Engineer: What surface of the target does the binder cover?

Analyst: A largely helical face, where hydrophobic side chains lie between acidic ones. The target is a bacteriophage T5 Orf172 DNA-binding domain-containing protein from Enterobacterales, and the binder is a nanobody. All structures and binding effects here are model predictions, not experimental findings.

Engineer: The target sequence is: MEKQQFLYLVKVQNKHTGEVFVKLGYTGEILRRRKELSARNEHYEYSEYRLFRHDNKSKGYFYDEQTIHDVSSPYRARINRYAMPDGYTECYEYMYIYTLIECLHILGYRSVYDELPEPPQMFAWN

The starting nanobody is: QVQLVESGGGLVQAEGSLRLSCLVSGDVFRILMIGWYRQAPGKQREFVARILLLGPIEYADSVRGRFTISKDNSKKTLYLQMGSLQPEDTAVYYCRLLAEEDYWGQGTQVTVSS

Structure prediction before any mutation:
């Protein structure tokens, strides 16, 4: 069985400052990619993945991801490449997520999986 | 079906002005980008100006300050006002509309004589 390709959105939080971004990415294997991002970008926490598939096609996802990054270029977050060696040019201020979703919808992509948010730590009791 | 038809090209002397139009026909719900590109003989097609989904306008450095992109939604028309034209601006100018599909017009020739 051939692996399915996805475009994905993921919440990216700086573990030290709390600053929050969103990353748009492309993968053929989301579980491995999730692990890679966490391992390579140890100062950032990756959570709340949203996976997208195209309504009618199974290829061209990489080019569509690049297209969205190109038309989104004015809104890219400035992230230190030494702090985030993998993906530092693919992040945006978190509020831009709504526009990224609109771009995905315009290109014919729909969400097929949304990871639920983690419960707030303030609800943890002793 | 979406079609793009450019018009307004022609021959103009250096320092002159032209206004290009691009009529968009067909139904397009949402647009990621609409803009102008150009291709001079023997060269690769290059970006000139574009309007992005949220409204930001971008220009190539070579045309910034001389060219103005605009649109009229009621007429479904994109414009490029070209001023201070130089021989280096000689090219076929193409309209591009990027939505679910990537649409290109057939182009209009602009020739700037010295």

Numbering runs sequentially along each chain, without an antibody scheme. In the binder, CDR1's Leu32 touches target Cys103, Ile106 and Leu107. In CDR2, Arg50 forms a salt bridge and a backbone hydrogen bond with target Asp70, and Leu52 meets target Val71 and Pro74. Is Leu32Tyr/Arg50His/Leu52Ile deleterious to binding?

Analyst: Yes, severely so in the prediction, and the starting design remains the current lead. The variant cannot be placed reliably. Tyrosine may crowd the hydrophobic patch and histidine may fall short of target Asp70, but the three effects cannot be separated.

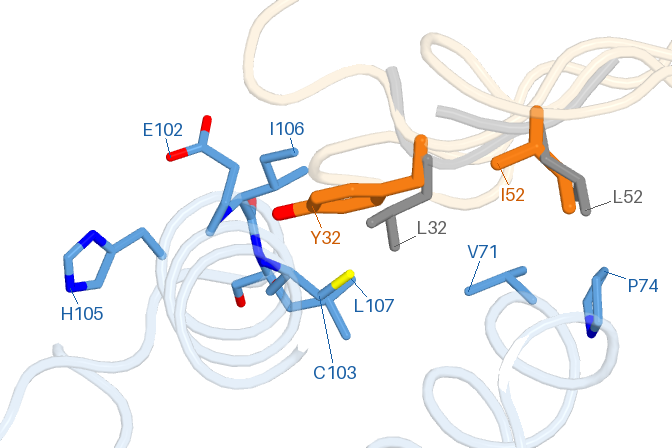
Leu32Tyr and Leu52Ile overlaid on the earlier pose near target Val71, Pro74, Cys103 and Leu107, with old side chains gray, new ones orange and target residues blue. Only one of the repeated predictions is pictured each time, with dashes for its possible hydrogen bonds; the discussion ignores those that don't recur across predictions.

Engineer: In CDR3, Leu98 rests against target Thr67. If the binder carried Leu98Arg, would binding get stronger?

Analyst: Yes, it is predicted to strengthen, and this becomes the current lead. Arginine forms a salt bridge with target Asp64, while binder Met33 gains contact with target Val71. A long, positive side chain probably suits this acidic edge.

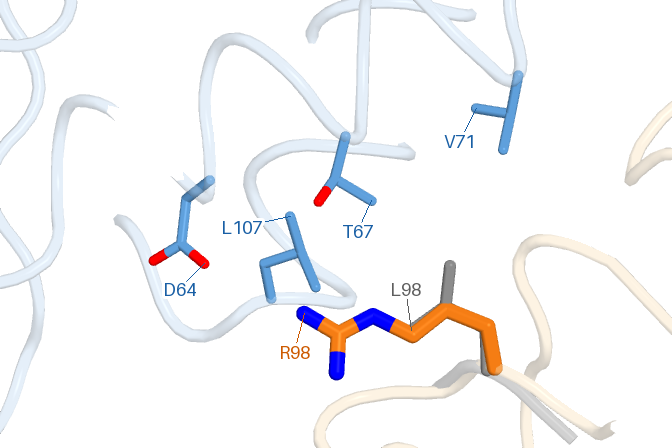
Leu98Arg with target Asp64, Thr67, Val71 and Leu107.

Engineer: Binder Pro56, in CDR2, touches target Tyr75. How does Pro56Gln stack up against the current lead?

Analyst: Roughly level in predicted binding, so it is not kept. Glutamine touches target Pro74 instead, apparently trading one contact for another of similar worth.

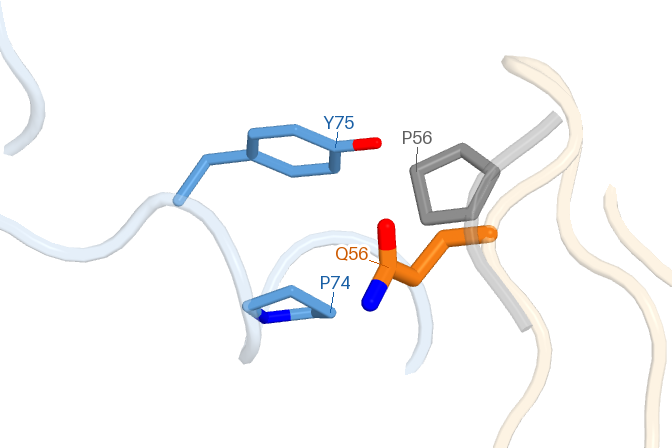
Pro56Gln with target Pro74 and Tyr75.

Engineer: CDR1's Arg30 makes a salt bridge with target Glu102 and lies against Ile106. What is the expected affinity change for Arg30Ser?

Analyst: A large decrease, and no dependable binding geometry emerges. Short, neutral serine presumably supplies neither the charge pairing nor the packing, so arginine stays.

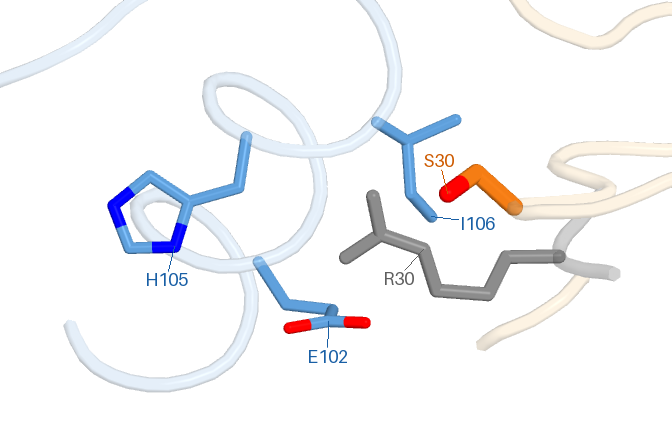
Arg30Ser overlaid on the earlier pose, near target Glu102, His105 and Ile106.

Engineer: Binder Leu52 still touches target Val71 and Pro74, CDR2's Glu58 hydrogen-bonds to target Ser73, and CDR3's Glu100 contacts target Leu107. Does Leu52Gly/Glu58Gln/Glu100Tyr make the association less stable?

Analyst: No, the modelled association becomes more stable, and all three enter the current lead. Tyr100 lies against target His54, Asp55, Leu107 and Gly108, hydrogen-bonding to Asp55 and Asn56. Gln58 keeps the bond to target Ser73, adds one to the Asp70 backbone and touches Pro74. Gly52 only grazes target Val71.

Binder Arg50 trades its salt bridge for packing against target Asp70 and Val71, and binder Leu32 exchanges target Ile106 for Val71. The broad aromatic ring and glutamine's hydrogen-bond donor are plausible contributors, but no substitution can be credited alone.

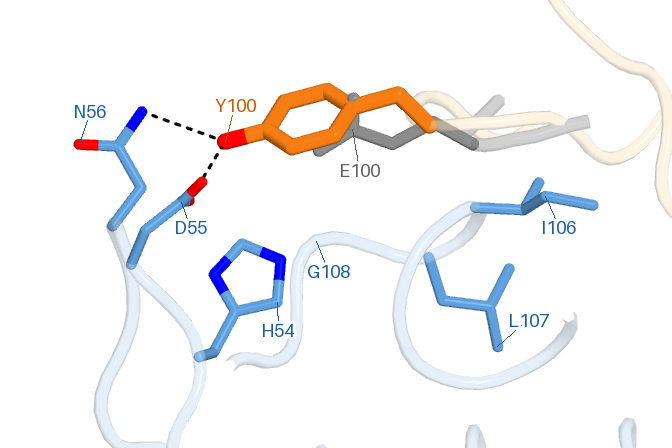
Glu100Tyr with target His54, Asp55, Asn56, Leu107 and Gly108.

Engineer: Binder Pro56 now touches both target Pro74 and Tyr75. With Pro56Gln in this background, would the binder hold on more firmly?

Analyst: Yes, more firmly by prediction, making this the current lead. Glutamine hydrogen-bonds to the backbone of target Val71 and touches Tyr75, while binder Leu53 moves from target Ile106 to Thr99 and Cys103. The same substitution was neutral earlier, so its value depends on context. Perhaps binder Gly52 leaves room for it to reach the backbone.

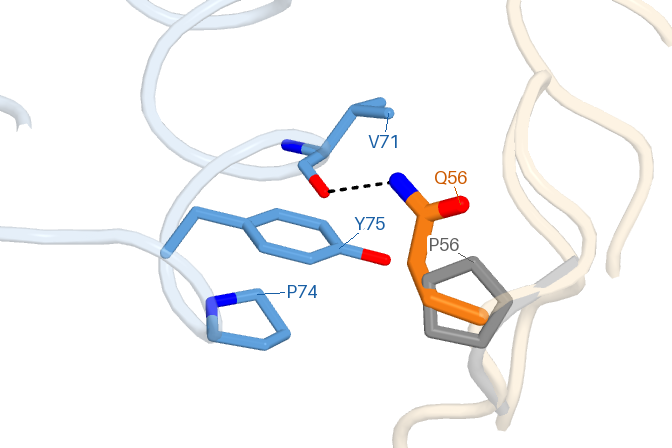
Pro56Gln with target Val71, Pro74 and Tyr75.

Engineer: Binder Leu32 sits among target Val71, Cys103 and Leu107. Is Leu32Lys deleterious to binding?

Analyst: Yes, it is predicted to be highly deleterious and is dropped. No trustworthy placement results. The likely cost is stripping water from a charged group in a hydrophobic patch.

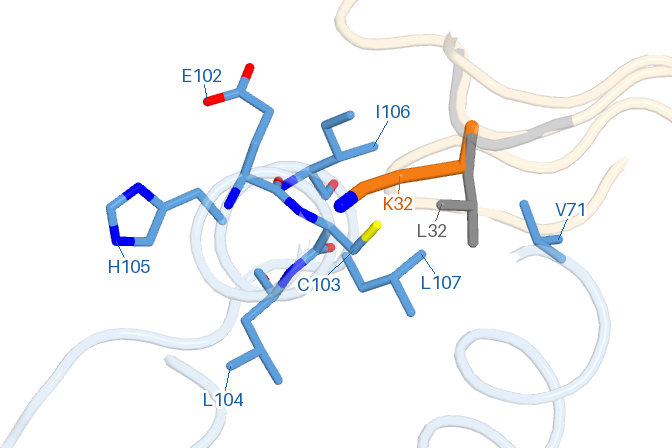
Leu32Lys overlaid on the earlier pose, near target Val71, Cys103 and Leu107.

Engineer: Binder Leu32 occupies that patch, Arg50 contacts target Val71 and Asp70, including its backbone, and CDR3's Arg96 hydrogen-bonds to target Tyr63. If the binder carried Leu32Arg/Arg50Glu/Arg96Lys, would binding get stronger?

Analyst: No, computed binding weakens sharply, and the current lead stands. The complex is too uncertain to assign contacts. Arginine could bury a charge, glutamate could repel target Asp70, and lysine could miss target Tyr63, though their individual shares are unknown.

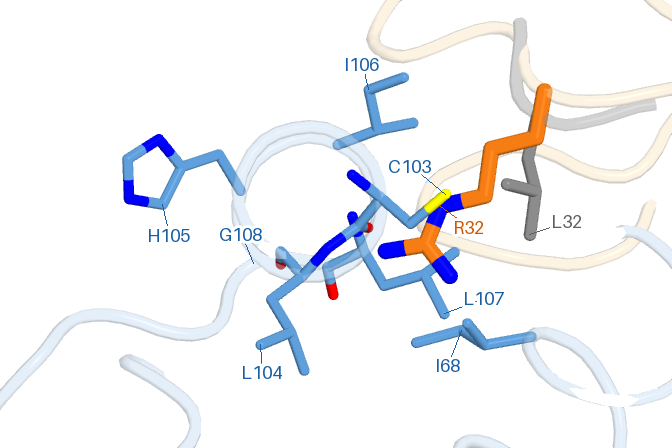
Leu32Arg overlaid on the earlier pose, near target Cys103, Ile106 and Leu107.

Engineer: Binder Gln58 hydrogen-bonds to target Ser73 and the Asp70 backbone, and touches Pro74. How does Gln58Asn compare with the current lead?

Analyst: Far behind in predicted binding, with no reliable placement, so glutamine stays. Asparagine has the same amide on a chain one carbon shorter, which suggests that reach matters here.

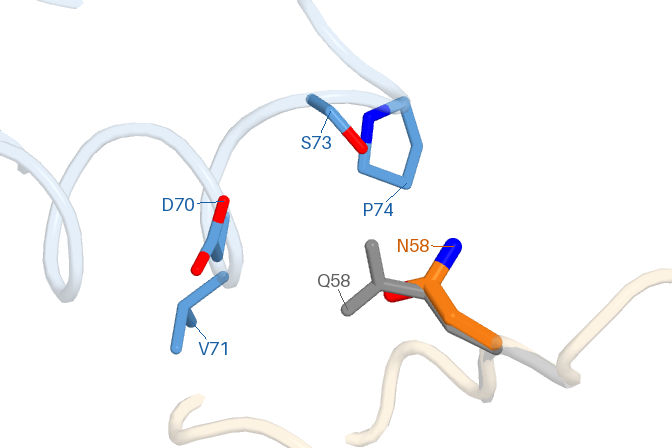
Gln58Asn overlaid on the earlier pose, near target Asp70, Ser73 and Pro74.

Engineer: Binder Tyr100 covers target His54, Asp55, Leu107 and Gly108, with a hydrogen bond to Asp55. What affinity change is expected for Tyr100Arg?

Analyst: None to speak of, and tyrosine is retained. Arginine forms a salt bridge with target Asp55, while binder Leu32 loses contact with target Val71. The charge pair may roughly repay the lost packing.

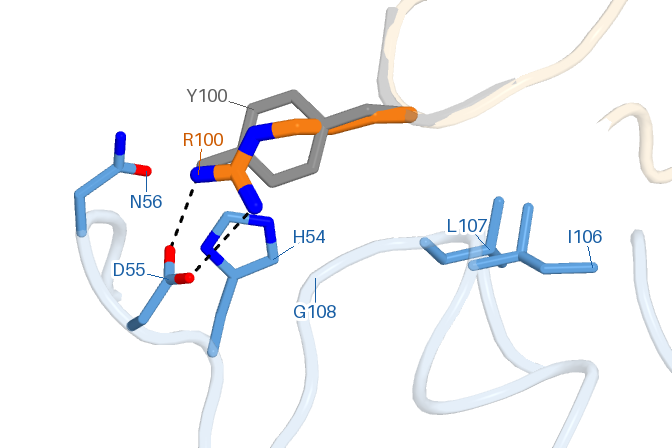
Tyr100Arg with target His54, Asp55, Leu107 and Gly108.

Engineer: CDR2's Leu53 nestles against target Thr99 and Cys103. Does Leu53Ile make the association less stable?

Analyst: Yes, much less stable in the model, so it is discarded. The binder has no convincing position on the target. Isoleucine is just as large but branches nearer the backbone, so shape probably matters beyond hydrophobicity.

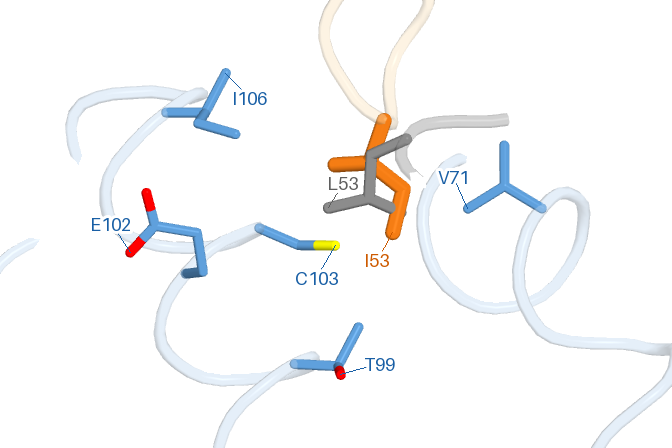
Leu53Ile with target Thr99, Cys103 and Ile106.

Engineer: Next door, binder Leu54 contacts target Tyr75 and Thr99. Would Leu54Pro give a firmer hold?

Analyst: No, the predicted hold is far weaker, and leucine stays. The binder shifts, leaving proline only brushing target Thr99. Binder Leu53 loses that threonine, and binder Arg50 loses its packing against target Asp70 and Val71. Proline's short reach and constrained backbone may unsettle the whole loop.

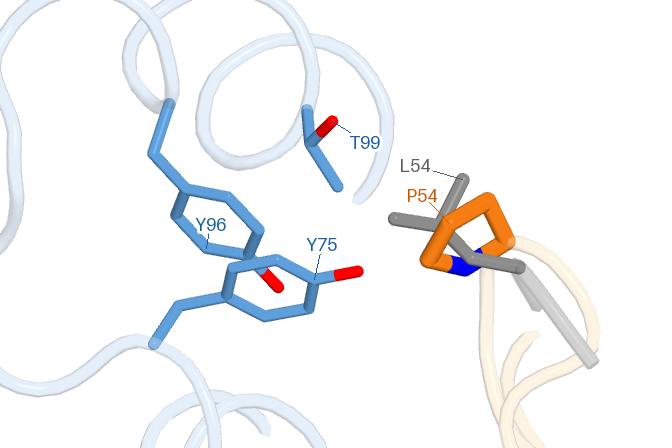
Leu54Pro with target Tyr75, Tyr96 and Thr99.

Engineer: Binder Arg98 pairs with target Asp64 and touches Leu107, though it sits near the like charge of target Lys57. Is Arg98Tyr deleterious to binding?

Analyst: Yes, strongly so by prediction, and it is not adopted. Its docking is unresolved. Losing the salt bridge, or fitting in a rigid ring, probably costs more than any relief from repulsion.

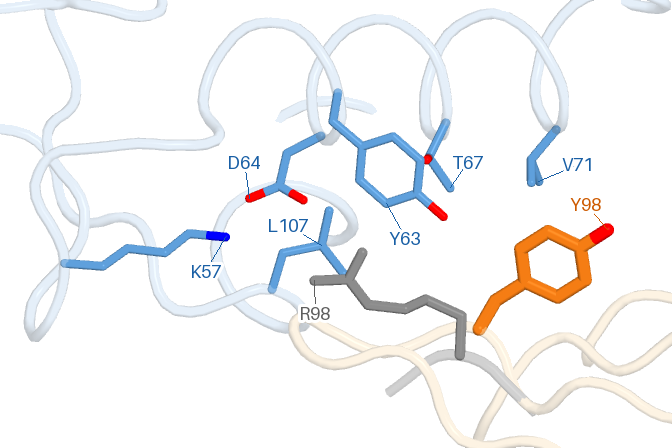
Arg98Tyr overlaid on the earlier pose, near target Lys57, Asp64 and Leu107.

Engineer: Binder Gln56 hydrogen-bonds to the target's Val71 backbone and touches Tyr75, while CDR3's Arg96 and Asp102 both hydrogen-bond to target Tyr63. If the binder carried Gln56Tyr/Arg96Phe/Asp102Met, would binding get stronger?

Analyst: No, it is predicted to weaken greatly, leaving the current lead unchanged. Tyr56 lies against target Pro74 and Tyr75, but Phe96 and Met102 find no lasting contact. Binder Arg50 also loses its hold on target Asp70 and Val71. The lost hydrogen bonds are a plausible cause, although no single substitution is isolated.

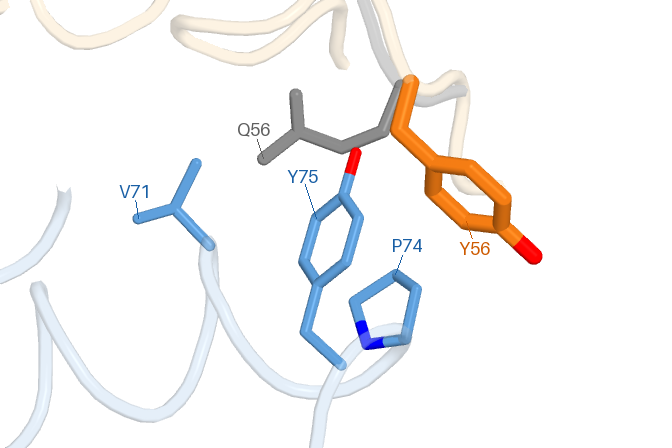
Gln56Tyr with target Val71, Pro74 and Tyr75.

Engineer: CDR1's Ile31 only skims target Ile106. How does Ile31Val stack up against the current lead?

Analyst: About level in computed binding, and it is not carried forward. Valine makes the same glancing contact, so the missing carbon apparently contributes little.

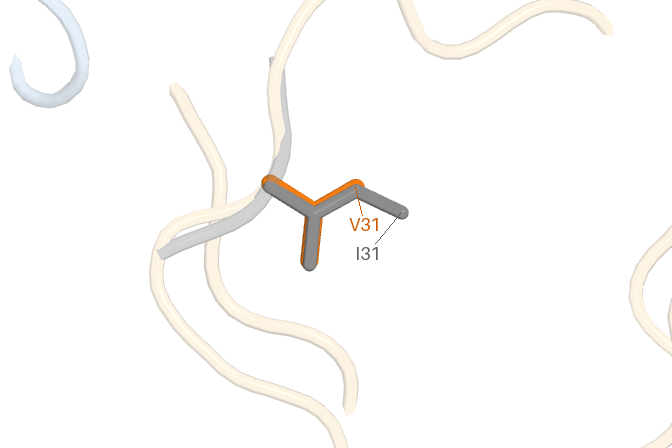
Ile31Val, with no target residue close enough to be drawn.

Engineer: Binder Arg30 engages target Glu102 and Ile106, binder Leu32 meets target Val71, Cys103 and Leu107, and binder Asp102 bonds to target Tyr63. What is the expected affinity change for Arg30Ile/Leu32Phe/Asp102Ser?

Analyst: A large decrease, so the design is set aside. No well-defined complex emerges. Losing the arginine could suffice, judging from Arg30Ser, but phenylalanine's bulk and serine's short reach may also matter.

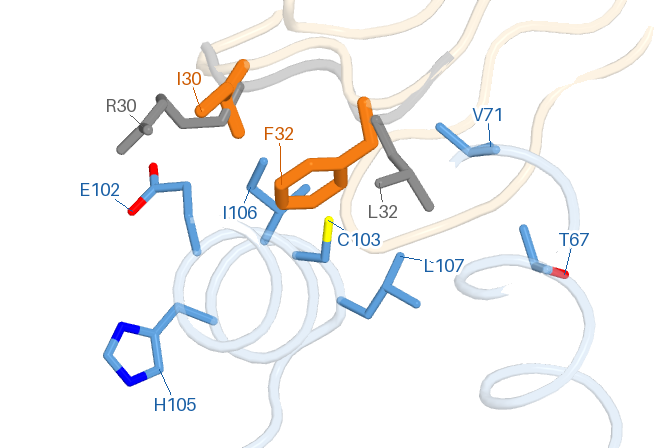
Leu32Phe and Arg30Ile overlaid on the earlier pose, near target Val71, Glu102, Cys103, Ile106 and Leu107.

Engineer: Binder Gln56 has its bond to the target's Val71 backbone and its contact with Tyr75. Does Gln56Phe make the association less stable?

Analyst: Yes, far less stable as modelled, and glutamine stays. The binder docks differently, with phenylalanine against target Glu115. The ring cannot supply the hydrogen bond and may fit the original site poorly.

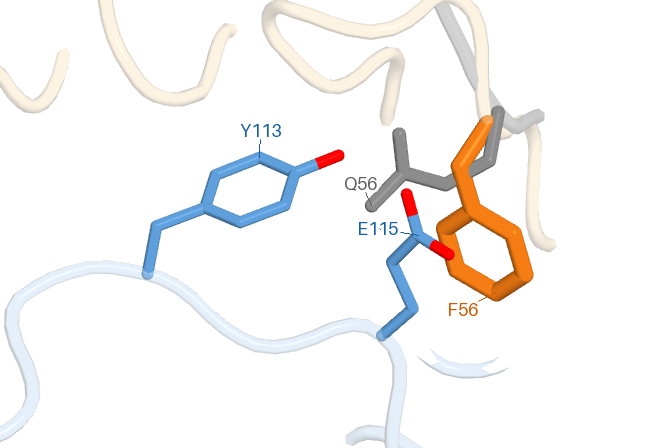
Gln56Phe with the old binder overlaid on the new pose, near target Tyr113 and Glu115.

Engineer: Which design comes out best overall?

Analyst: The one carrying Leu52Gly/Pro56Gln/Glu58Gln/Leu98Arg/Glu100Tyr. It is predicted to bind far better than the start, and its interface is modelled with confidence.

Its sequence is: QVQLVESGGGLVQAEGSLRLSCLVSGDVFRILMIGWYRQAPGKQREFVARIGLLGQIQYADSVRGRFTISKDNSKKTLYLQMGSLQPEDTAVYYCRLRAYEDYWGQGTQVTVSS

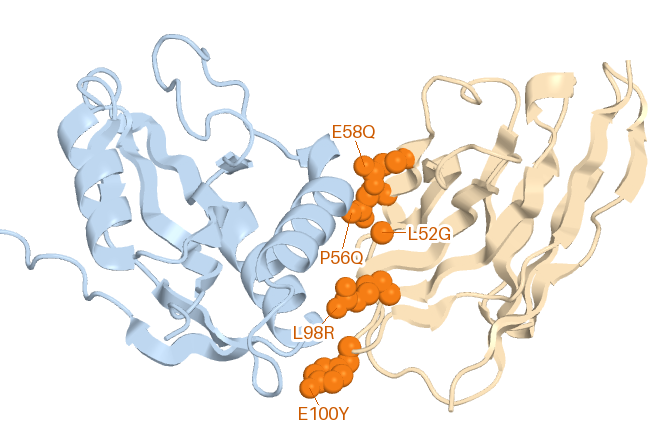
The whole final complex, with the target pale blue, the binder pale orange and side chains that differ from the start as orange spheres.

Engineer: What does this target want from a binder?

Analyst: The predictions favor leucines at binder positions 32, 53 and 54, covering target Val71, Tyr75, Thr99, Cys103 and Leu107, with binder Met33 alongside. Around them, they favor arginines at 30 and 98 to pair with target Glu102 and Asp64.

They also favor hydrogen bonds to the backbone of target Asp70 and Val71, supplied by binder Arg50, Gln58 and Gln56, although Gln56 helps only after Leu52Gly/Glu58Gln/Glu100Tyr. Binder position 100 accepts tyrosine or arginine beside target Asp55, and position 31 tolerates valine. Binder Arg96 and Asp102 bond to target Tyr63, but like Arg50 they are never varied alone.

The predictions argue against lysine at binder position 32, and less clearly against arginine or aromatics there, which appear only in combinations. They also disfavor giving up the arginines at 30 or 98, early branching at 53, proline at 54, an aromatic ring at 56 and a shorter amide at 58.